# Mutating a minibinder against a Tir chaperone family protein

The target is a Tir chaperone family protein from Pantoea.

Target sequence: MKPDDFFQKLQPLFKQLQVPEIPYNEKGFYTFVLSTGQIFLELTEVNTMVMLAFLPLPENLTVDLLLELLQANLTPDQPSRIVIAADKEEKQLCLWTDISTDKIYLEEIYPMLEQLNVTLEIIGRWFEDTKKQETGSKENNQRNLERGRQAEAMLNQRRR

Starting binder: MRIVLGFAGEDDTVYVRSRRLAEHLARRGFDAVLLIPEEEELSEEEAAEVAEAFARENERMLRYLRRRR

Backbone model:
């Protein structure tokens, strides 16, 4: 898909967000800053749009935390499930989802943006709660991890 | 929702809903345009932090894309 075609397909989203028309250029991404973080949209060479965001990894990173993040990827029962990945070099989580450029409709991509935003909030809050509990008990850390997973699973089920 | 839409790079136009954020982004060299109506009041400290994070995260995205491409 050419940059101009991608730009045209995104016009309904820009109108919904009440932002001006901005051409897609060779640098290859749009960015949105939300209260929870920053979300990027990009066109790939394989005719997909990727939405992605970064979150800092917590300083007290445990094997149990990593396993819980990996378990969130086990249940791909949603077409636009948020993938939880890590960028080792940047020490960030990378949360992403994608859609075929043939399926870029407002009714598909606006819920994708909302879901990524909610996921950022849930995981970010979970990491902040874990940081505040570094001097606290392991039981509180386990409870916070389970809360984050439960909330994310519930939100994925509500996307219908 | 705080919406700033732009591309990476020094000459990208960014659209914001806070006057203080526009001012802080302009000081960092962005072409910042305030959307009307203004929807969000940020403190000077909040606006400075958001502007700094925006610049930092855009550079991170550029590094990520360079490695992937």
């Amino acid at each position: 898909m050419k940059p101009d075609d991608f730009f045209q397909k995104l016009q309904p989203l820009f109108k919904q967000l009440q932002v001006p028309e901005i051409p897609y250029n060779e640098k290859g991404f749009y960015t949105f800053v939300l209260s929870t973080g920053q979300i990027f949209l990009e066109l790939t060479e394989v005719n997909t749009m990727v939405m992605l965001a970064f979150l800092p990894l917590p300083e007290n990173l445990t094997v149990d935390l990593l396993l819980e993040l990996l378990q969130a990827n086990l249940t791909p029962d949603q077409p636009s499930r948020i993938v939880i990945a890590a960028d080792k070099e940047e020490k960030q989580l990378c949360l992403w989802t994608d859609i075929s450029t043939d399926k870029i409709y407002l009714e598909e991509i606006y819920p994708m943006l909302e879901q990524l935003n909610v996921t950022l909030e849930i995981i970010g809050r979970w990491f902040e709660d874990t940081k505040k509990q570094e001097t606290g008990s392991k039981e509180n850390n386990q409870r916070n991890l389970e809360r984050g997973r439960q909330a994310e699973a519930m939100l994925n089920q509500r996307r219908r | 929702m705080r919406i700033v839409l732009g591309f990476a790079g020094e000459d990208d136009t960014v659209y914001v809903r806070s006057r203080r954020l526009a001012e802080h982004l302009a000081r960092r060299g962005f072409d910042a345009v305030l959307l009307i109506p203004e929807e969000e009041e940020l403190s000077e400290e909040e606006a400075a932090e958001v502007a700094e994070a925006f610049a930092r995260e855009n550079e991170r995205m550029l590094r990520y894309l360079r490695r992937r491409r």

All structures and effects described here were computed, and none was measured by experiment.

## Trial 1: G6V/N58T

G6V/N58T raised computed binding over the starting design. In the binder's first strand, G6 had offered only a backbone hydrogen bond to target T31, whereas valine packed against the target's hydrophobic V19, I22 and F32. The strand seemed to shift register, with binder L5 and F7 now making backbone bonds to target V33 and T31. In the second helix, T58 lost the asparagine's hydrogen bond to target Q38 and only grazed F29. The valine is the more plausible source of the gain, though it was not tested alone. This design became the template.

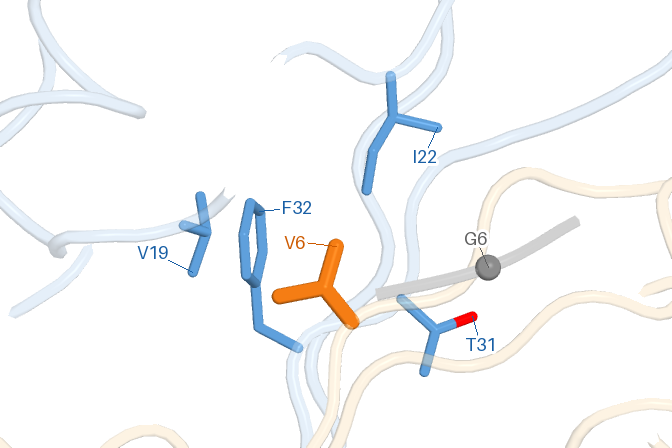
G6V near target V19, I22, T31 and F32, with the old binder laid onto the new pose; the old side chain is gray, the new one orange and the target's residues blue. Only one of the repeated predictions is pictured each time, with dashes for its possible hydrogen bonds; some don't hold up in repeat predictions, and the text doesn't count them.

## Trial 2: G9I/F54V

With G9I/F54V, computed binding went down. Isoleucine, in the loop after the first strand, kept the backbone bond to target F29 and added packing against it. In the second helix, binder F54 had rested on target T31, V33 and Q38, and the smaller valine barely reached the last two. That lost coverage may have outweighed anything the isoleucine added.

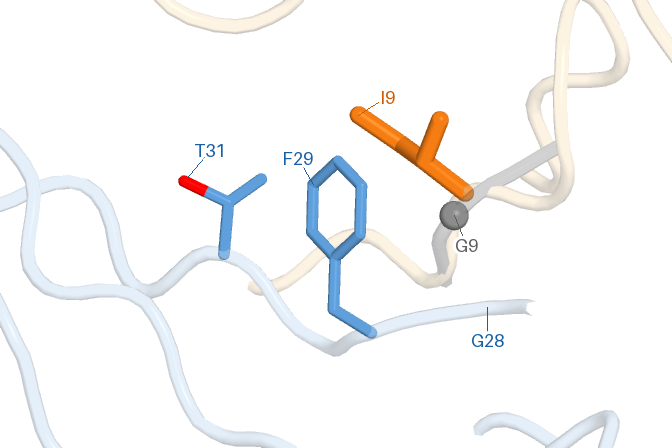
G9I with target G28, F29 and T31.

## Trial 3: L5P/L62R

The pair L5P/L62R gave a predicted loss. P5 packed on target V19 but gave up the leucine's packing and backbone bond with V33, and binder F7 lost its bond to target T31. Proline has no backbone NH to donate, so it probably disturbed the pairing of the strands. R62, in the second helix, lay against target F29 as the leucine had.

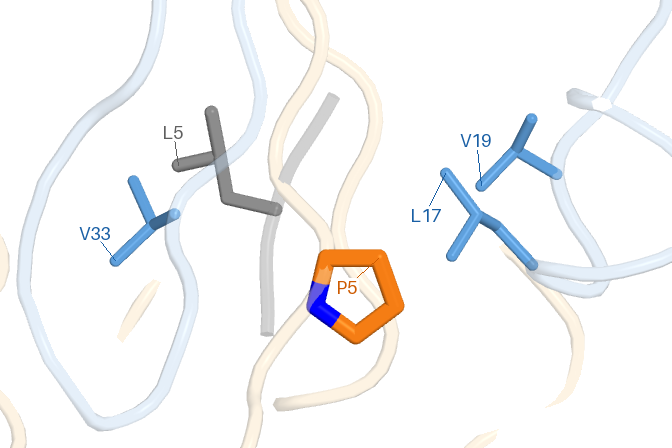
L5P beside target L17, V19 and V33.

## Trial 4: R68P

R68P left computed binding about the same. Near the binder's C-terminus, the arginine had formed a salt bridge with target E42, while proline made no steady contact. The bridge apparently contributed little, as is common for exposed charges at a helix end. The template kept R68.

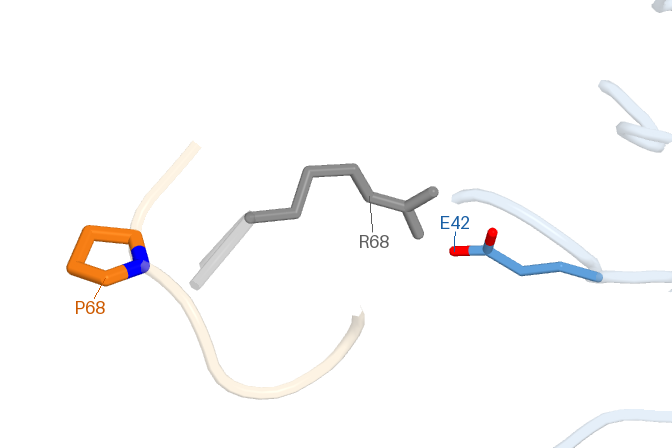
R68P and target E42.

## Trial 5: F54R

Computed binding fell sharply with F54R in the binder. The aromatic ring had covered target T31, V33 and Q38, but arginine only brushed Q38. Further along the helix, binder R60 lost its salt bridge to target E90 and its packing on target F54 and Q92. A flexible, charged side chain seems a poor substitute on this uncharged patch, and the disruption extended beyond the mutated site.

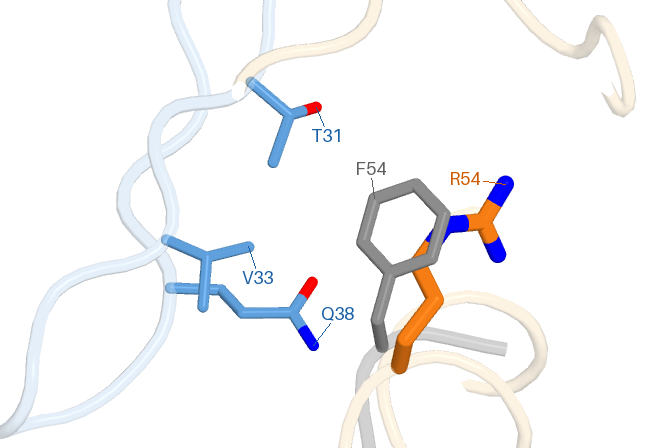
Binder F54R facing target T31, V33 and Q38.

## Trial 6: A53E/F54T/R60V

A53E/F54T/R60V, all in the second helix, lowered computed binding. E53 lacked the alanine's backbone hydrogen bond to target Q38. T54 bonded to Q38 instead, but did not replace the ring's packing. V60 still touched target F54 and Q92, though it could not form the salt bridge with E90. Each mutation gave something up, so the loss cannot be assigned to one.

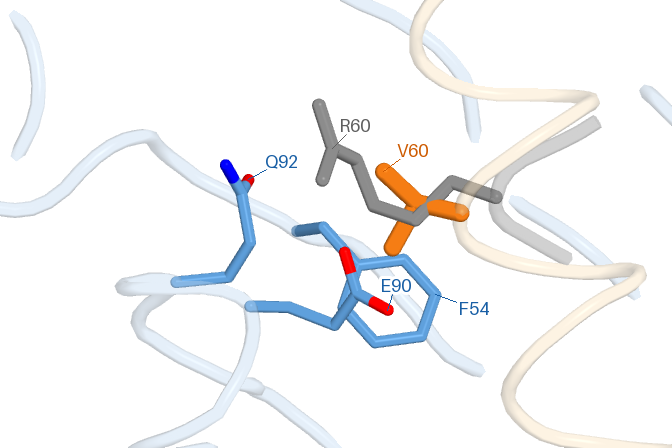
R60V with target F54, E90 and Q92.

## Trial 7: V6P/T58N/L65R

V6P/T58N/L65R brought a large predicted loss. Proline made no steady contact where valine had packed on target V19, I22 and F32, and binder G9 lost its backbone bond to target F29. The restored N58 touched the target only lightly. R65, late in the second helix, stayed on F29 and added a salt bridge to E42 and a hydrogen bond to the K27 backbone. These polar additions did not rescue the design, whose likeliest weakness was the proline in the strand.

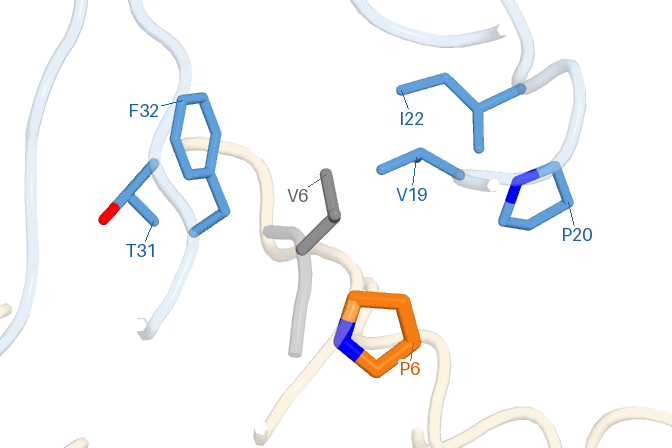
V6P among target V19, P20, I22, T31 and F32.

## Trial 8: V4I/G9D/S43D

Computed binding went up with V4I/G9D/S43D. In the first strand, the larger isoleucine kept the backbone bond to target V33 and extended its packing to L34 and S35. D9 kept its backbone bond to target F29, packed on G28 and F29, and added hydrogen bonds with N25 and the F29 backbone. Loop position 43 had no steady target contact before or after. A closer fit at both ends of the strand could explain the gain, but the contributions were not separated. All three mutations entered the template.

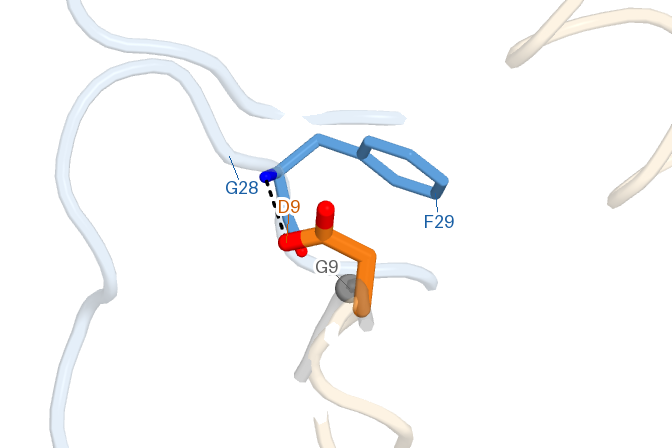
G9D next to target G28 and F29.

## Trial 9: F7Q

F7Q produced a predicted loss. Binder F7 had both packed on target T31 and bonded to its backbone, while glutamine made only glancing contact with F29, Y30 and T31. Nearby, binder D9 lost its hydrogen bonds to target F29. Although those bonds involve the backbone, the aromatic side chain may have helped hold the strand in position to make them.

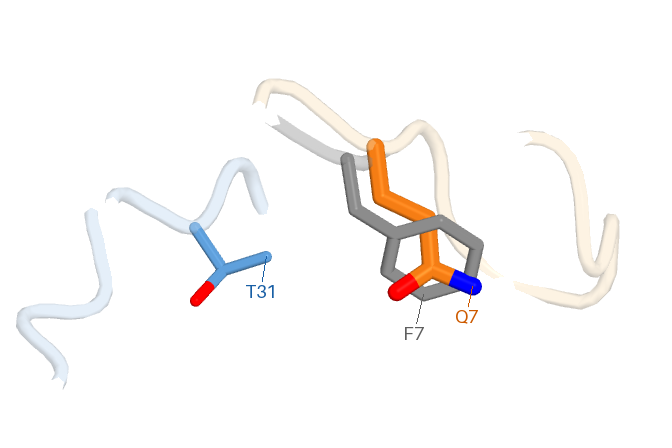
F7Q beside target T31.

## Trial 10: Y64W

Y64W sent computed binding down. From the second helix, tryptophan packed on target L52 and F54, just as tyrosine had. Elsewhere, binder M61 gained contact with target F54, and binder R17 lost a hydrogen bond to the backbone of target L17. These small shifts do not clearly explain the result.

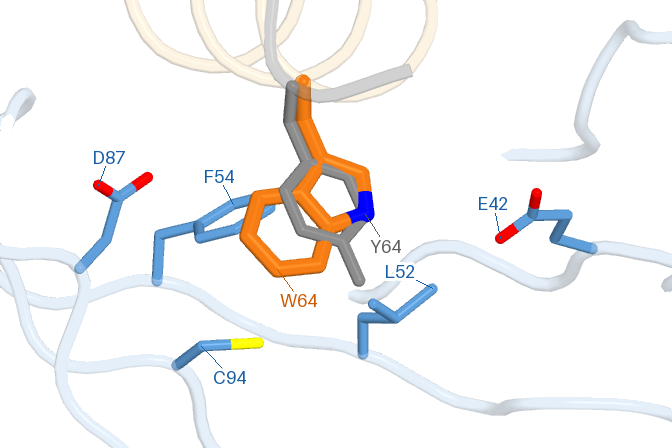
Y64W with target E42, L52, F54, D87 and C94.

## Trial 11: L5F/F7V/M61A

A steep drop in computed binding followed L5F/F7V/M61A. F5 and V7 sat only loosely against the target, without the backbone bonds to V33 and T31 that their predecessors had made. In the second helix, methionine had reached target F29, F40 and L52, whereas the short alanine touched F40 and F54. Weakening the strand and the helix together probably accounts for the size of the loss.

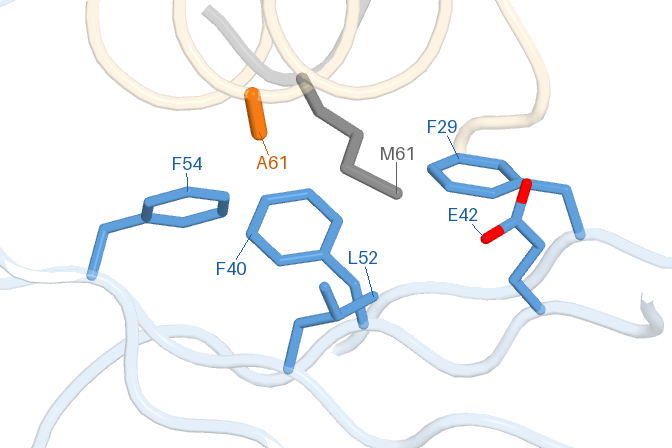
M61A among target F29, F40, E42, L52 and F54.

## Trial 12: I4T/T58I/L62P

For I4T/T58I/L62P the predicted loss was large. The complex could not be modelled with confidence, so the new contacts are unknown. In the template, I4 had packed on target V33, L34 and S35, while L62 and, more lightly, T58 had touched F29. A proline within the helix could have distorted it, and a polar threonine could have weakened the strand's packing, but neither was tested separately.

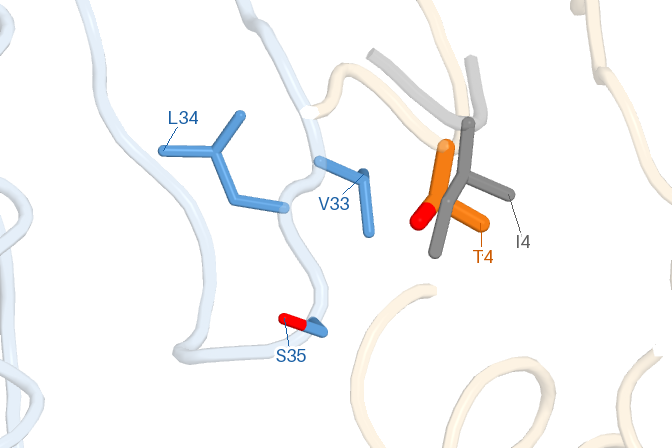
I4T near target V33, L34 and S35.

## Trial 13: M1V/A53E

M1V/A53E reduced computed binding. The binder's N-terminal methionine had reached target L34 and the helix bearing Y110, L113 and E114. The shorter valine kept only L34. E53 again lacked the backbone bond to target Q38, and binder R60 lost its salt bridge to target E90. Either mutation could have been responsible.

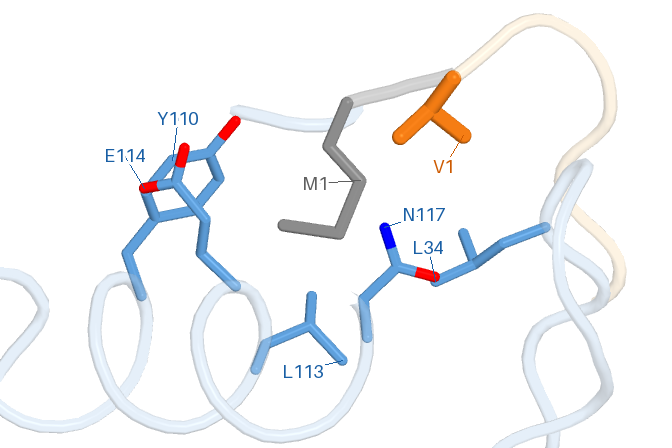
M1V with target L34, Y110, L113, E114 and N117.

## Trial 14: M1G

M1G alone caused a large predicted loss. No reliable binding pose emerged once the side chain that had packed on target L34, Y110, L113 and E114 was gone. Together with the milder loss in the valine variant, this suggests that position 1 is an anchor that needs hydrophobic reach.

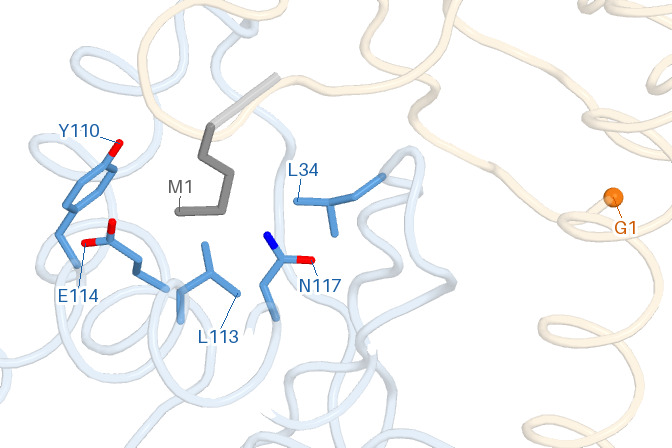
M1G near target L34, Y110, L113, E114 and N117, with the variant laid onto the earlier design's pose.

## Trial 15: L62R

On its own, L62R gave a predicted gain. Arginine packed on target F29, as leucine had, and binder M61 regained contact with target F54. Binder D9 lost one hydrogen bond to target F29, and binder F54 lost its packing on target Q38. Arginine can interact favorably with an aromatic ring, but the contacts do not establish the cause. The result points to L5P as the problem in trial 3, although the background differed. R62 joined the template.

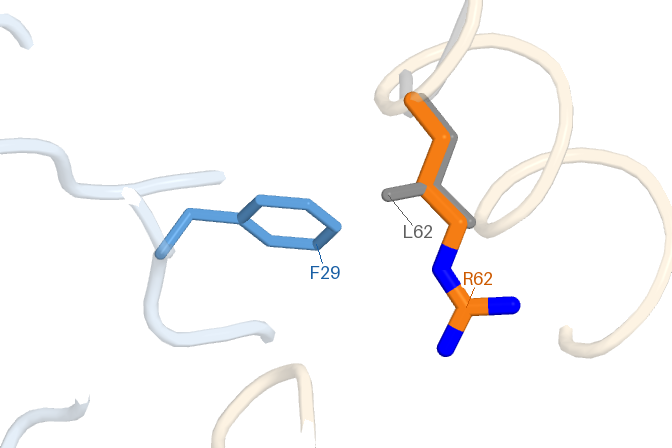
L62R against target F29.

## Trial 16: R17E/E57R/R69Q

Computed binding dropped heavily with R17E/E57R/R69Q. Binder loop residue R17 had hydrogen-bonded to the backbone of target Q18, and the terminal R69 had packed on target K27. Neither replacement made steady contact. R57 still packed on target Q38, but binder A53 lost its bond to Q38 and binder R60 its salt bridge to target E90. Two charge reversals may have unsettled these polar contacts, though their separate effects are unknown.

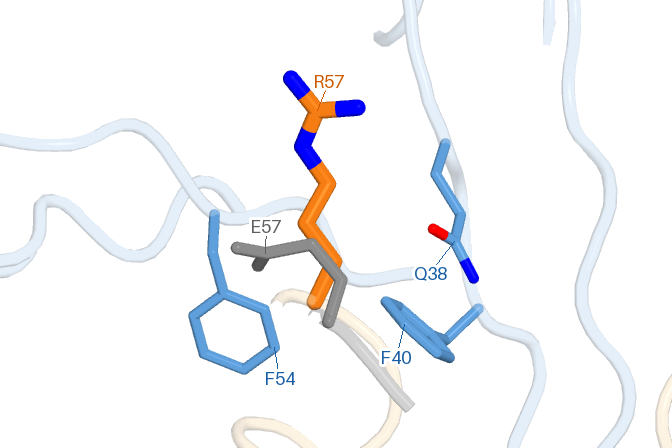
E57R with target Q38, F40 and F54.

## Trial 17: F7T/D9T

The outcome of F7T/D9T was a predicted loss. Both threonines preserved the backbone bonds, to target T31 and F29 respectively, but T9 lacked the aspartate's contacts with N25 and G28. In the helix, binder R60 traded its salt bridge with target E90 for a hydrogen bond to Q92. Keeping the strand paired was apparently not enough to match the template.

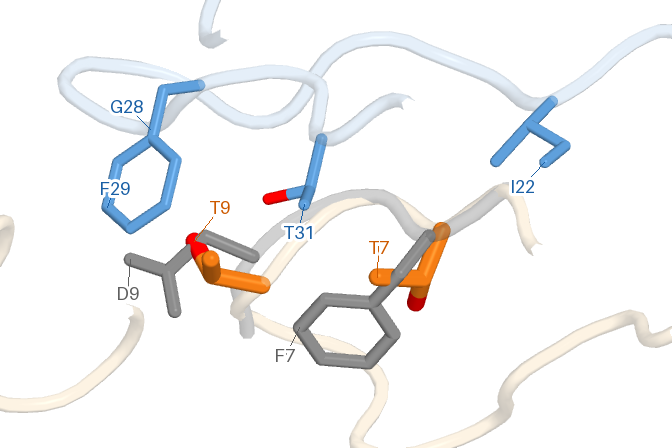
D9T and F7T with target I22, G28, F29 and T31.

## Trial 18: F54M/R60Q/L65I

F54M/R60Q/L65I drove computed binding far down. Binder M54 lost the ring's packing on target T31 and only skimmed V33 and Q38. The neutral Q60 lost the salt bridge to target E90 and hardly met target F54 and Q92. I65 stayed on target F29, which makes the first two mutations the likelier causes.

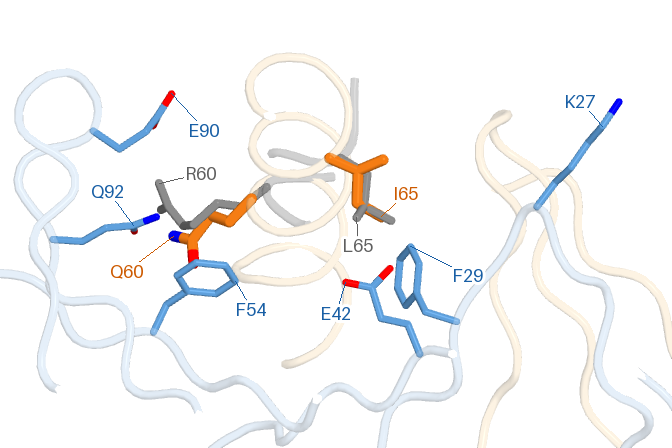
R60Q and L65I with target K27, F29, E42, F54, E90 and Q92.

## The final design

The best design came from trial 15 and carried V4I/G6V/G9D/S43D/N58T/L62R. Its interface was modelled with confidence, and its computed binding was far above that of the starting design.

Final binder: MRIILVFADEDDTVYVRSRRLAEHLARRGFDAVLLIPEEEELDEEEAAEVAEAFARETERMRRYLRRRR

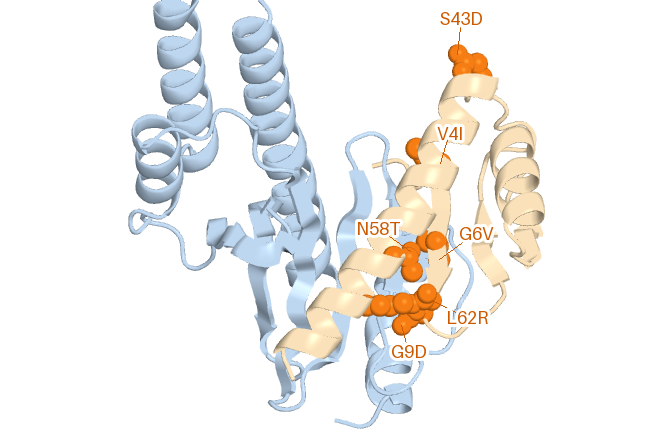
The final complex, with the target in pale blue, the binder in pale orange and the side chains that differ from the start as orange spheres.

## What this target wants from a binder

The predictions favor a binder strand paired with the target's backbone at V33, T31 and F29, and anchored by a long hydrophobic residue such as M1 against target L34, Y110 and L113. The best design has branched hydrophobic residues at positions 4 and 6, the latter meeting target V19, I22 and F32, along with L5, an aromatic F7 and an aspartate at position 9. I4, V6 and D9 all arrived with other mutations, so their individual value is inferred.

On the helix, the predictions favor phenylalanine at binder position 54, tyrosine over tryptophan at 64, and arginine over leucine at 62, beside target F29. Binder M61 covers the hydrophobic patch of target F29, F40, L52 and F54, and binder R60 pairs with target E90. Both look worth keeping, though neither was mutated alone. The salt bridge from binder R68 appears dispensable.

The modelled results argue against shortening M1, replacing binder F7 or F54 with the nonaromatic residues tried, and reversing the charges at 17 and 57 together. Proline was tolerated near the C-terminus, but every design that placed it in the paired strand or at position 62 showed a predicted loss.